The target is the flagellar protein FliT from Pseudoalteromonas phenolica, numbered sequentially like the binder: MIVSMQDNLAKITHDLTLLDSLCNKGELEEATELFLKIDSDIKKIANSVDPGVDEELRLALFDVYNQFTLTLQKLHTLKKDVGNKLREYISSKKKLKAYNDI
The binder is a nanobody, and this is the starting sequence, the first template: EVQLVESGGGLVQPGGSLRLSCAASGFIFGFFSMSWVRQAPGKGLEWVSYISDLEGSTNYADSVKGRFTISRDNSKNTLYLQMNSLRAEDTASYYCARPGPVGGDYDVWGQGTLVTVSS

Predicted starting complex, target first:
């Protein structure tokens, strides 16, 4: 059980690195999907952890969560940039519905 | 053991104010979104308000917008609902609830605190 949680944290840490790369590359759809997956994964671990049991695990989870919250700003910026570029492209084409669903 | 415990309910006159508190324990409170949900006597559940763990963004049911304010203090593991300009239709048991990982469901509920708005 403890090994499973450490493995889950390692996977989330890897996914955070991938998320940062996707944001830097401008891959909005993949970045959004991965962000939602990471959020779900963090909450599943947080629901399984007693806050008073393992200080090392608790601190590692807070560190992962803090890194995760910092990527939110990058995702917002990417979403805004893609929306601006799409709006400019579609302004004469009237295809704004797909953008508004993001 | 995961627990949510509401307090602050009571009898208040129309136009009055109350502040509800919800004490959370047994989980890392700051990592979760939280909601207030109410149930008027003999009625079904009605969602009241939501606060995000990530951006602190808030949403309200139209029936309470402008009168109620949801807030949280992660250092105290406490969720709040400031209720102003109370009306008779606000009479209900108020519950704090934790949204589940999938969304659309609540996996932890408090026992509720009764708010009665009457002359």
């Amino acid at each position: 059980m403890i090994v499973s949680m450490q493995d889950n944290l390692a996977k989330i840490t890897h996914d955070l690195t991938l998320l940062d790369s996707l944001c830097n590359k401008g891959e909005l759809e993949e970045a959004t999907e991965l962000f939602l997956k990471i959020d779900s994964d963090i909450k599943k671990i947080a629901n399984s952890v007693d806050p008073g049991v393992d200080e090392e695990l608790r601190l590692a989870l807070f560190d992962v969560y803090n890194q995760f919250t910092l990527t939110l700003q990058k995702l917002h910026t990417l979403k805004k940039d893609v929306g601006n570029k799409l709006r400019e492209y579609i302004s004469s084409k009237k295809k704004l519905k797909a953008y508004n669903d993001i | 053991e995961v627990q949510l415990v509401e307090s602050g309910g009571g009898l208040v006159q129309p136009g009055g104010s109350l502040r509800l508190s919800c004490a959370a324990s047994g989980f890392i409170f700051g990592f979760f979104s939280m909601s207030w949900v109410r149930q008027a006597p003999g009625k079904g559940l009605e969602w009241v308000s939501y606060i995000s763990d990530l951006e602190g963004s808030t949403n309200y049911a139209d029936s309470v917008k402008g009168r109620f304010t949801i807030s949280r203090d992660n250092s105290k593991n406490t969720l709040y609902l400031q209720m102003n300009s109370l009306r008779a239709e606000d009479t209900a048991s108020y519950y704090c609830a934790r949204p589940g990982p999938v969304g659309g469901d609540y996996d932890v509920w408090g026992q509720g605190t009764l708010v009665t708005v009457s002359s």
Every structure and every outcome below comes from a prediction model; nobody has measured binding in an assay.

Variant I28F/V102D changes one residue in CDR1 and one in CDR3 of the nanobody, and it is predicted to behave as a much improved binder. Ile28 touches only the target's Phe62. Phe28 reaches a wider patch: Ala46, Val49, Pro51, Arg58, Leu61 and Phe62. Val102 has no lasting contact, whereas Asp102 hydrogen-bonds to Ser40 and forms a salt bridge with Lys44. A larger aromatic on an apolar patch and an acid beside a lysine both make sense, but the pose also shifts, so the gain can't be divided between them. Both substitutions carry forward into the template.

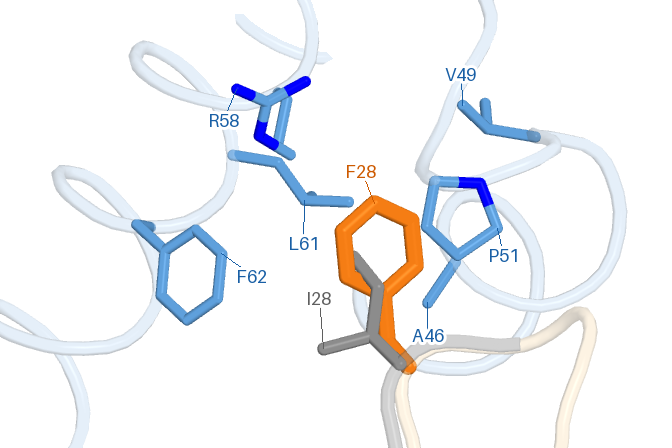
Close-up of I28F, with the old side chain in gray, the new one in orange and target residues Ala46, Val49, Pro51, Arg58, Leu61 and Phe62 in blue. Here and below, any dashes link polar atoms that lie close in one sampled model; some don't hold up in repeat predictions, and the text doesn't count them.

The binder with F31Y/G103D, again one substitution in CDR1 and one in CDR3, underperforms the template by a wide margin in the prediction. Phe31 sits among the target's Ala46, Leu61, Phe62 and Tyr65, with its backbone hydrogen-bonded to Lys43. Gly103 only grazes Lys95. The model gives no trustworthy pose for the variant, so there are no new contacts to read. One possibility is that tyrosine's hydroxyl is unwelcome in such an apolar spot. The template stays as it is.

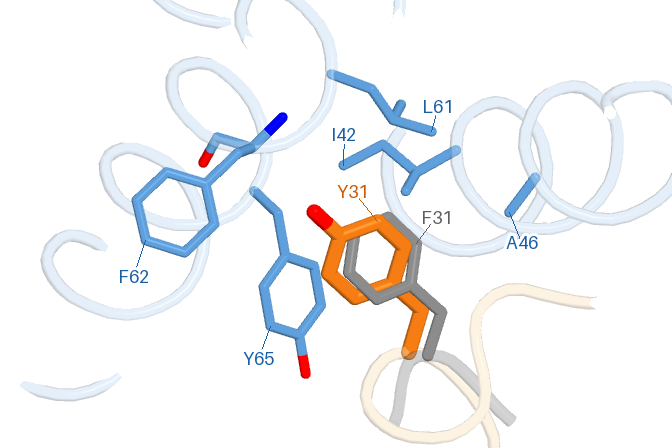
Close-up of F31Y, with target residues Ile42, Ala46, Leu61, Phe62 and Tyr65.

F28S/G103N binding outlook: likely negative, by a plain margin. In CDR1, Phe28 covers six target residues from Ala46 to Phe62, while Ser28 just brushes Pro51 and Arg58. In CDR3, Asn103 swaps a faint touch on Lys95 for an equally faint one on Asp39. The probable reason is that serine is too small and polar to cover that patch. The template is unchanged.

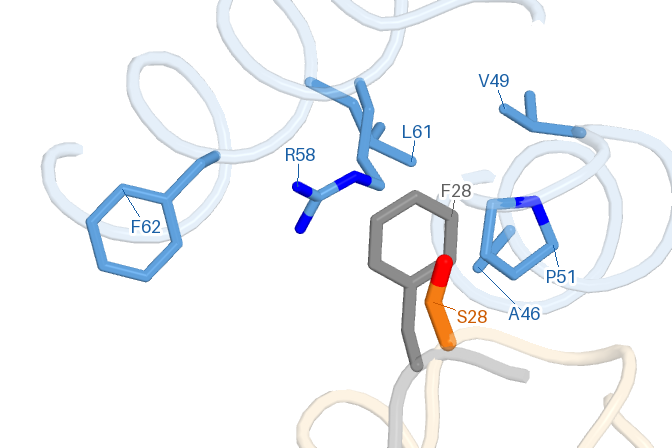
Close-up of F28S, with target residues Ala46, Val49, Pro51, Arg58, Leu61 and Phe62.

For binding to the target, L54V/Y106I is predicted to be strongly detrimental. Leu54, in CDR2, packs against Tyr65, Phe68 and Ile90 of the target; the shorter Val54 keeps only Leu72. Tyr106, in CDR3, packs on Leu96 and Tyr99 and has a backbone hydrogen bond to Tyr99, and Ile106 holds nothing steadily. The pose moves too, and the binder's Tyr50 loses its contacts with Ile90. Lost apolar and aromatic surface is a fair inference, though the two positions can't be separated. Neither substitution is kept.

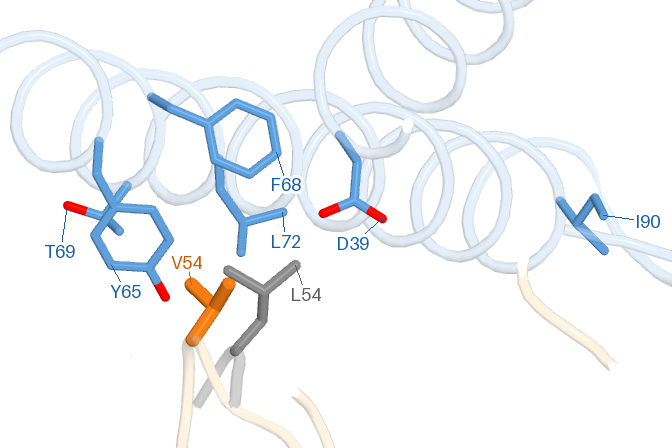
Close-up of L54V, with target residues Asp39, Tyr65, Phe68, Thr69, Leu72 and Ile90.

Variant E55I/D102F is modelled as a compromised binder, plainly below the template. Glu55, in CDR2, packs on Leu72 and His76, hydrogen-bonds to His76 and pairs with Arg87; Ile55 retains only Leu72. In CDR3, Asp102 gives up its hydrogen bond to Ser40 and its salt bridge with Lys44, and Phe102 merely lies against that lysine. Both substitutions remove an acid facing a basic target residue, which probably costs more than the added greasy surface returns. The template stands.

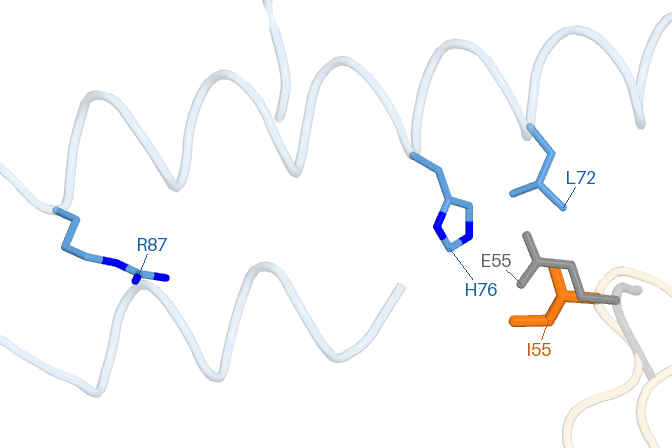
Close-up of E55I, with target residues Leu72, His76 and Arg87.

The binder with S57H/G104D is predicted to match the template. Ser57, at the CDR2 end, lightly touches the target's Ile90 and Ser91, and His57 lightly touches Arg87 instead. In CDR3, Gly104 hardly meets Lys95, while Asp104 gains a backbone-to-backbone hydrogen bond with Lys93. Against that, the binder's Tyr50 and Leu54 lose their contacts with Ile90. The gains and losses may simply cancel. With no clear advantage, the pair is not adopted.

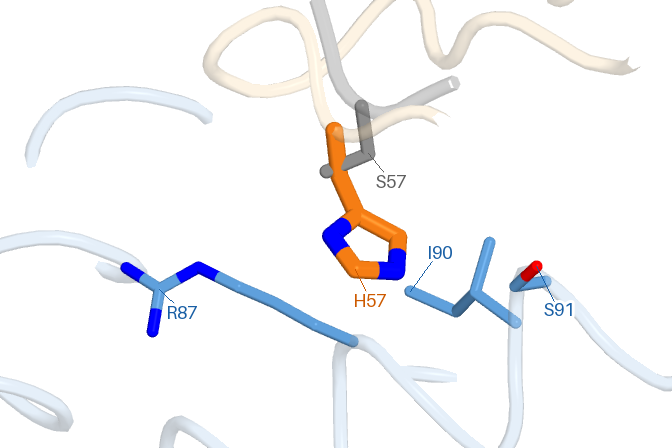
Close-up of S57H, with target residues Arg87, Ile90 and Ser91.

D53S/E55T binding outlook: likely negative, again by a plain margin. Both residues are in CDR2. Asp53 has a salt bridge with Lys43 and a hydrogen bond to Tyr65, although it also sits near the like-charged Asp39. Glu55 engages Leu72, His76 and Arg87. Ser53 and Thr55 manage only glancing contacts, and the pose shifts. Short, uncharged side chains probably can't replace those polar links. The template keeps both acids.

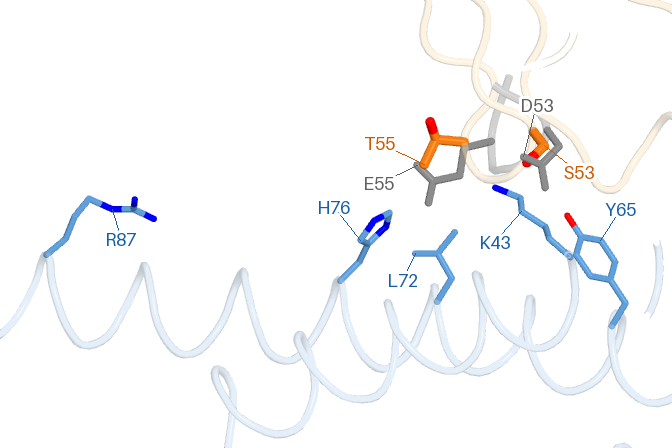
Close-up of E55T and D53S, with target residues Lys43, Tyr65, Leu72, His76 and Arg87.

For binding to the target, G30E/F31I, two neighbours in CDR1, is predicted to be beneficial. Gly30 has only a marginal contact with the target's Tyr65; Glu30 packs on Phe62 and makes a backbone hydrogen bond to Tyr65. Ile31 reproduces what Phe31 did, packing on Ala46, Leu61, Phe62 and Tyr65 with the backbone bond to Lys43 intact. An apolar side chain still fills the apolar site, so the new Glu30 contacts may account for the gain, though nothing isolates them. The template now carries Glu30 and Ile31.

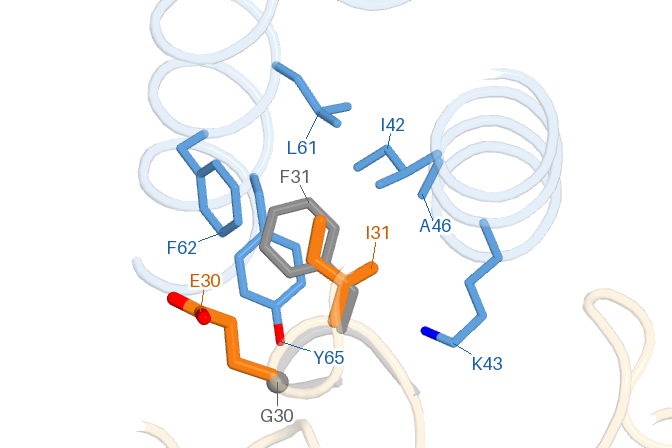
Close-up of F31I and G30E, with target residues Ile42, Lys43, Ala46, Leu61, Phe62 and Tyr65.

Variant S52D/L54I, both in CDR2, is predicted to behave as a compromised binder. Ser52 barely meets Ile90, whereas Asp52 forms a salt bridge with the target's Lys94, and the binder's Asp53 joins in. Leu54 packs on Phe35, Tyr65 and Phe68; Ile54 keeps Phe35 and Phe68 but trades Tyr65 for Thr69. Glu55 also loses Leu72 and His76. The new charge pairing looks favorable, so the cost may come from the changed shape at 54 and its effect on Glu55. The template is left alone.

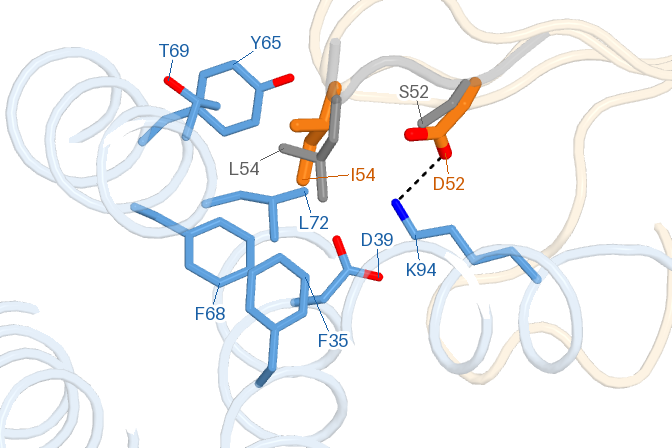
Close-up of L54I and S52D, with target residues Phe35, Asp39, Tyr65, Phe68, Thr69, Leu72 and Lys94.

The binder with D105W/D107Q, two substitutions late in CDR3, plainly underperforms the template in the prediction. Asp105 has no steady contact, yet Trp105 packs on the target's Ala98. Position 107 grazes Asn47 with either residue. Elsewhere, Glu55 drops its salt bridge with Arg87. That loss may contribute, but the contacts don't really explain the result. The substitutions are dropped.

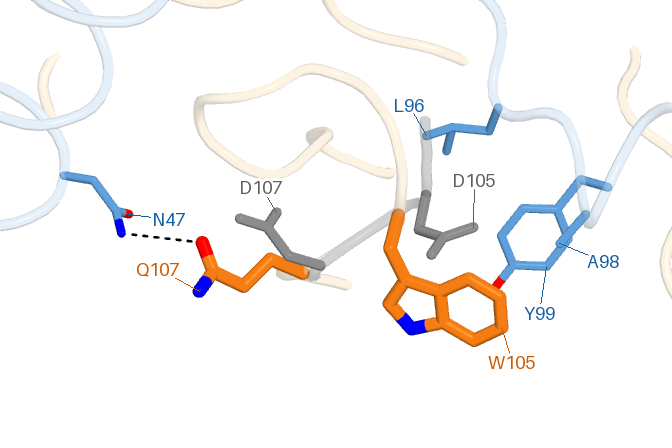
Close-up of D105W and D107Q, with target residues Asn47, Leu96, Ala98 and Tyr99.

S52D/D53N binding outlook: likely positive, by a plain margin. In CDR2, Asp52 replaces a serine that scarcely touches Ile90, and it packs on and pairs with the target's Lys94. Asp53 has its salt bridge with Lys43 but lies close to Asp39. Asn53 hydrogen-bonds to Asp39, Lys43, Tyr65 and Lys94. The inference is about charge: the acid now faces a lysine, and a neutral amide suits a site with both an acid and lysines. Both substitutions enter the template.

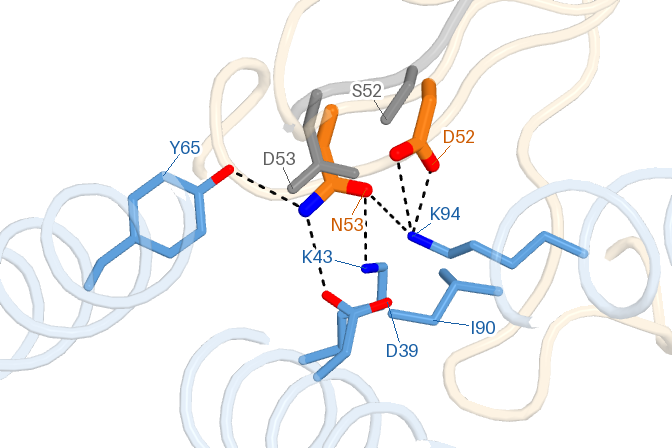
Close-up of D53N and S52D, with target residues Asp39, Lys43, Tyr65, Ile90 and Lys94.

For binding to the target, N53Y/Y106M is predicted to be strongly detrimental. Asn53, in CDR2, holds the four hydrogen bonds just described. In CDR3, the side chain of Tyr106 hydrogen-bonds to the backbone of Ala98 and packs on Ala98, Asp101 and Ile102. The variant's pose is too uncertain to interpret. Still, tyrosine is much bulkier than asparagine, and methionine has no hydroxyl to offer. The template is retained.

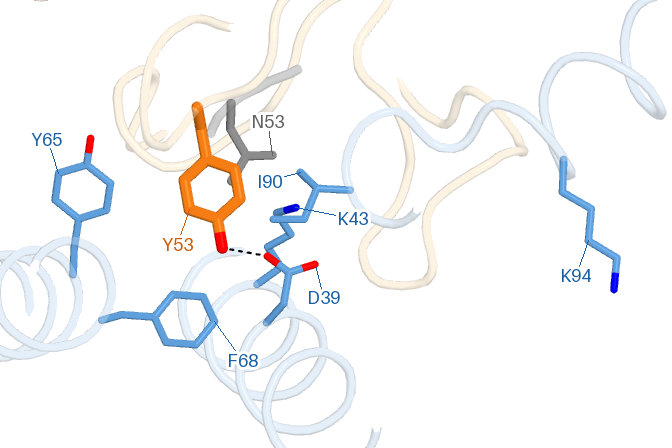
Close-up of N53Y, with target residues Asp39, Lys43, Tyr65, Phe68, Ile90 and Lys94.

Variant P101F/Y106F, entirely in CDR3, is computed to be a badly compromised binder. Pro101 packs on the target's Lys43 and Lys44, and Tyr106 has its bond to the Ala98 backbone. No reliable placement emerges for either phenylalanine. Phe106 keeps the aromatic ring but not the hydroxyl, which is a plausible part of the loss. Neither substitution is taken up.

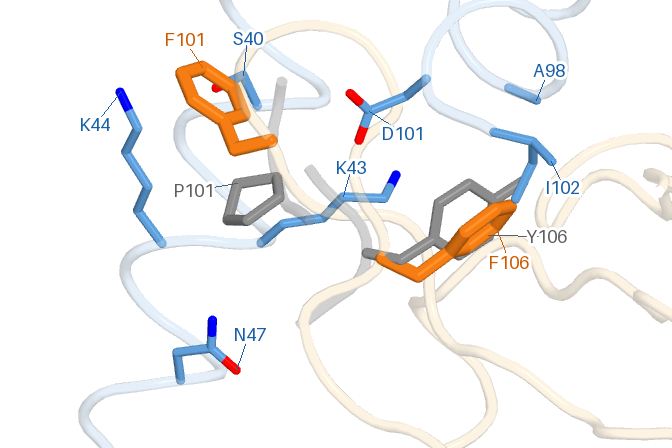
Close-up of P101F and Y106F, the variant laid onto the earlier design's pose, with target residues Ser40, Lys43, Lys44, Asn47, Ala98, Asp101 and Ile102.

The binder with G103A/Y106F, also in CDR3, falls far short of the template in the prediction. Gly103 skims Lys97 and Ala98; Ala103 has no steady contact. Phe106 can't make tyrosine's hydrogen bond and now packs on the target's Leu96 and Tyr99. The pose shifts, and Ile31 loses its backbone bond to Lys43. The missing hydroxyl is again a reasonable suspect, not a proven one. The template holds.

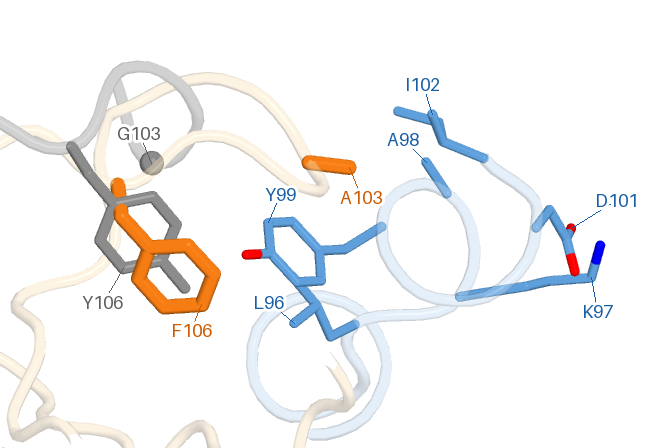
Close-up of Y106F and G103A, with target residues Leu96, Lys97, Ala98, Tyr99, Asp101 and Ile102.

F28S/I31M binding outlook: likely negative, and severely so. Both substitutions are in CDR1. Ser28 only skims Ala46 and Pro51, where Phe28 covers six residues. Met31 still packs on Ala46, Leu61 and Tyr65 but loses Phe62, Lys43 and the backbone bond to Lys43. The pose shifts as well. Lost apolar coverage at 28 is the likeliest reason, with Met31's share unknown. The template doesn't change.

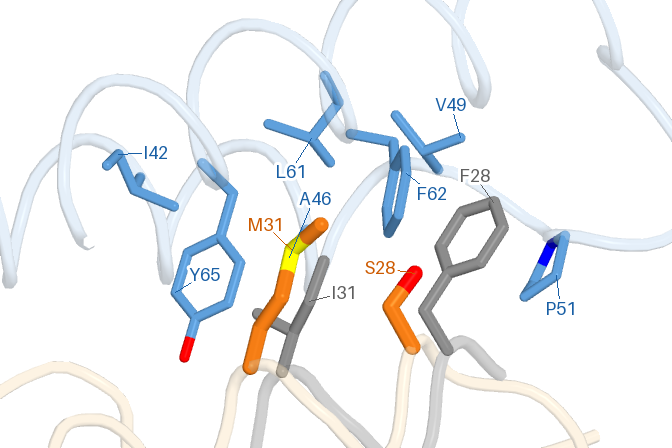
Close-up of I31M and F28S, with target residues Ile42, Ala46, Val49, Pro51, Leu61, Phe62 and Tyr65.

For binding to the target, F28Q/R98S is predicted to be strongly detrimental. Phe28, in CDR1, has its broad apolar patch, and Arg98, in CDR3, hydrogen-bonds to the target's Asn47. The model can't settle on a pose for the variant. Glutamine is polar where the surroundings are mostly apolar, and serine is much shorter than arginine; either could matter. Both originals stay.

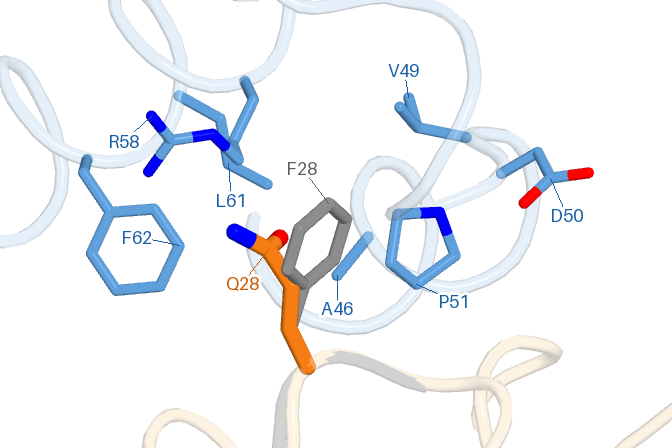
Close-up of F28Q, the variant laid onto the earlier design's pose, with target residues Ala46, Val49, Asp50, Pro51, Arg58, Leu61 and Phe62.

Variant N59R/D105V is predicted to behave as a severely compromised binder. Asn59, in CDR2, packs on the target's Lys95; Arg59 packs on Ser91 and puts a second positive charge near that lysine. In CDR3, Asp105 has a backbone hydrogen bond to Asp101, despite the like charges, and Val105 only brushes Leu96. Charge repulsion at Lys95 is a sensible partial explanation. The template is untouched.

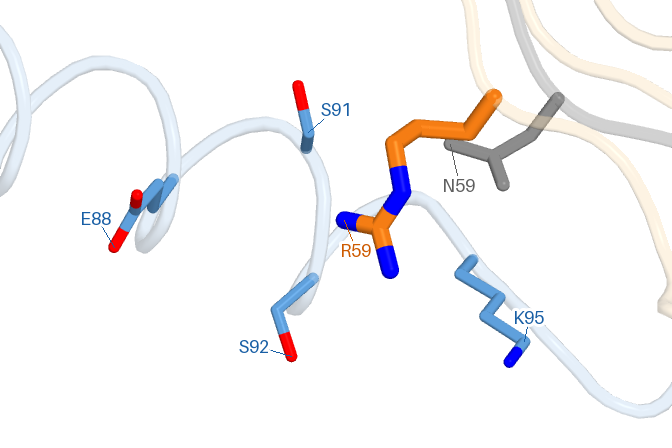
Close-up of N59R, with target residues Glu88, Ser91, Ser92 and Lys95.

The binder with R98W/D105W, both in CDR3, underperforms the template heavily in the prediction. Arg98 contributes the hydrogen bond to Asn47, and Asp105 the backbone bond to Asp101. Neither tryptophan can be placed with confidence. Tryptophan is bulky and can't replace arginine's charge, but the contacts don't establish the cause. Both substitutions are rejected.

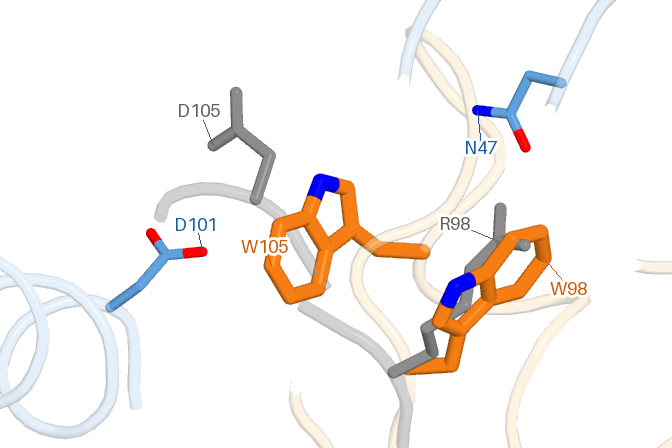
Close-up of D105W and R98W, the variant laid onto the earlier design's pose, with target residues Asn47 and Asp101.

The best design is therefore the template carrying I28F, G30E, F31I, S52D, D53N and V102D, predicted to be far better than the starting nanobody: EVQLVESGGGLVQPGGSLRLSCAASGFFFEIFSMSWVRQAPGKGLEWVSYIDNLEGSTNYADSVKGRFTISRDNSKNTLYLQMNSLRAEDTASYYCARPGPDGGDYDVWGQGTLVTVSS

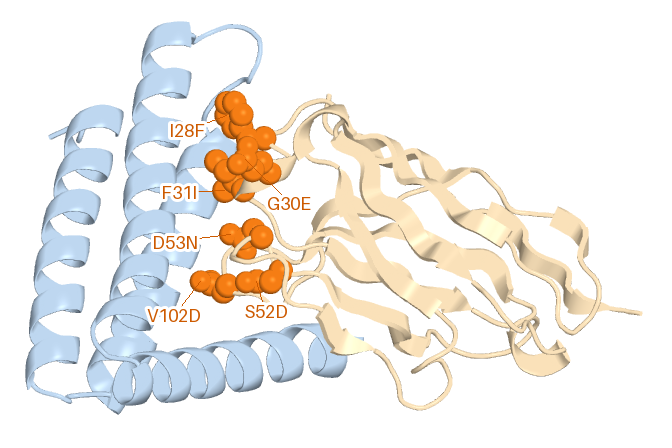
The whole complex, target in pale blue and binder in pale orange, with side chains that differ from the start shown as orange spheres.

What do the predictions favor against FliT? Every variant here pairs two substitutions, so these are leanings rather than isolated effects. In CDR1, they favor a large aromatic at 28 over the apolar patch from Ala46 to Phe62; serine and glutamine there always accompany a loss. Position 31 accepts phenylalanine or isoleucine, while tyrosine and methionine appear only in weaker variants. In CDR2, they favor Asp52 facing Lys94, a neutral hydrogen-bonding Asn53 between Asp39 and the lysines, Leu54 in its apolar pocket, and Glu55 near Arg87. In CDR3, Asp102 suits Ser40 and Lys44, and Tyr106 is best left alone, since isoleucine, methionine and phenylalanine all come with large losses. Arg98 and Asp105 also look worth keeping, though the reason at 105 is unclear. Avoid trading acids that face the target's basic residues for greasy side chains, and avoid adding positive charge near Lys95.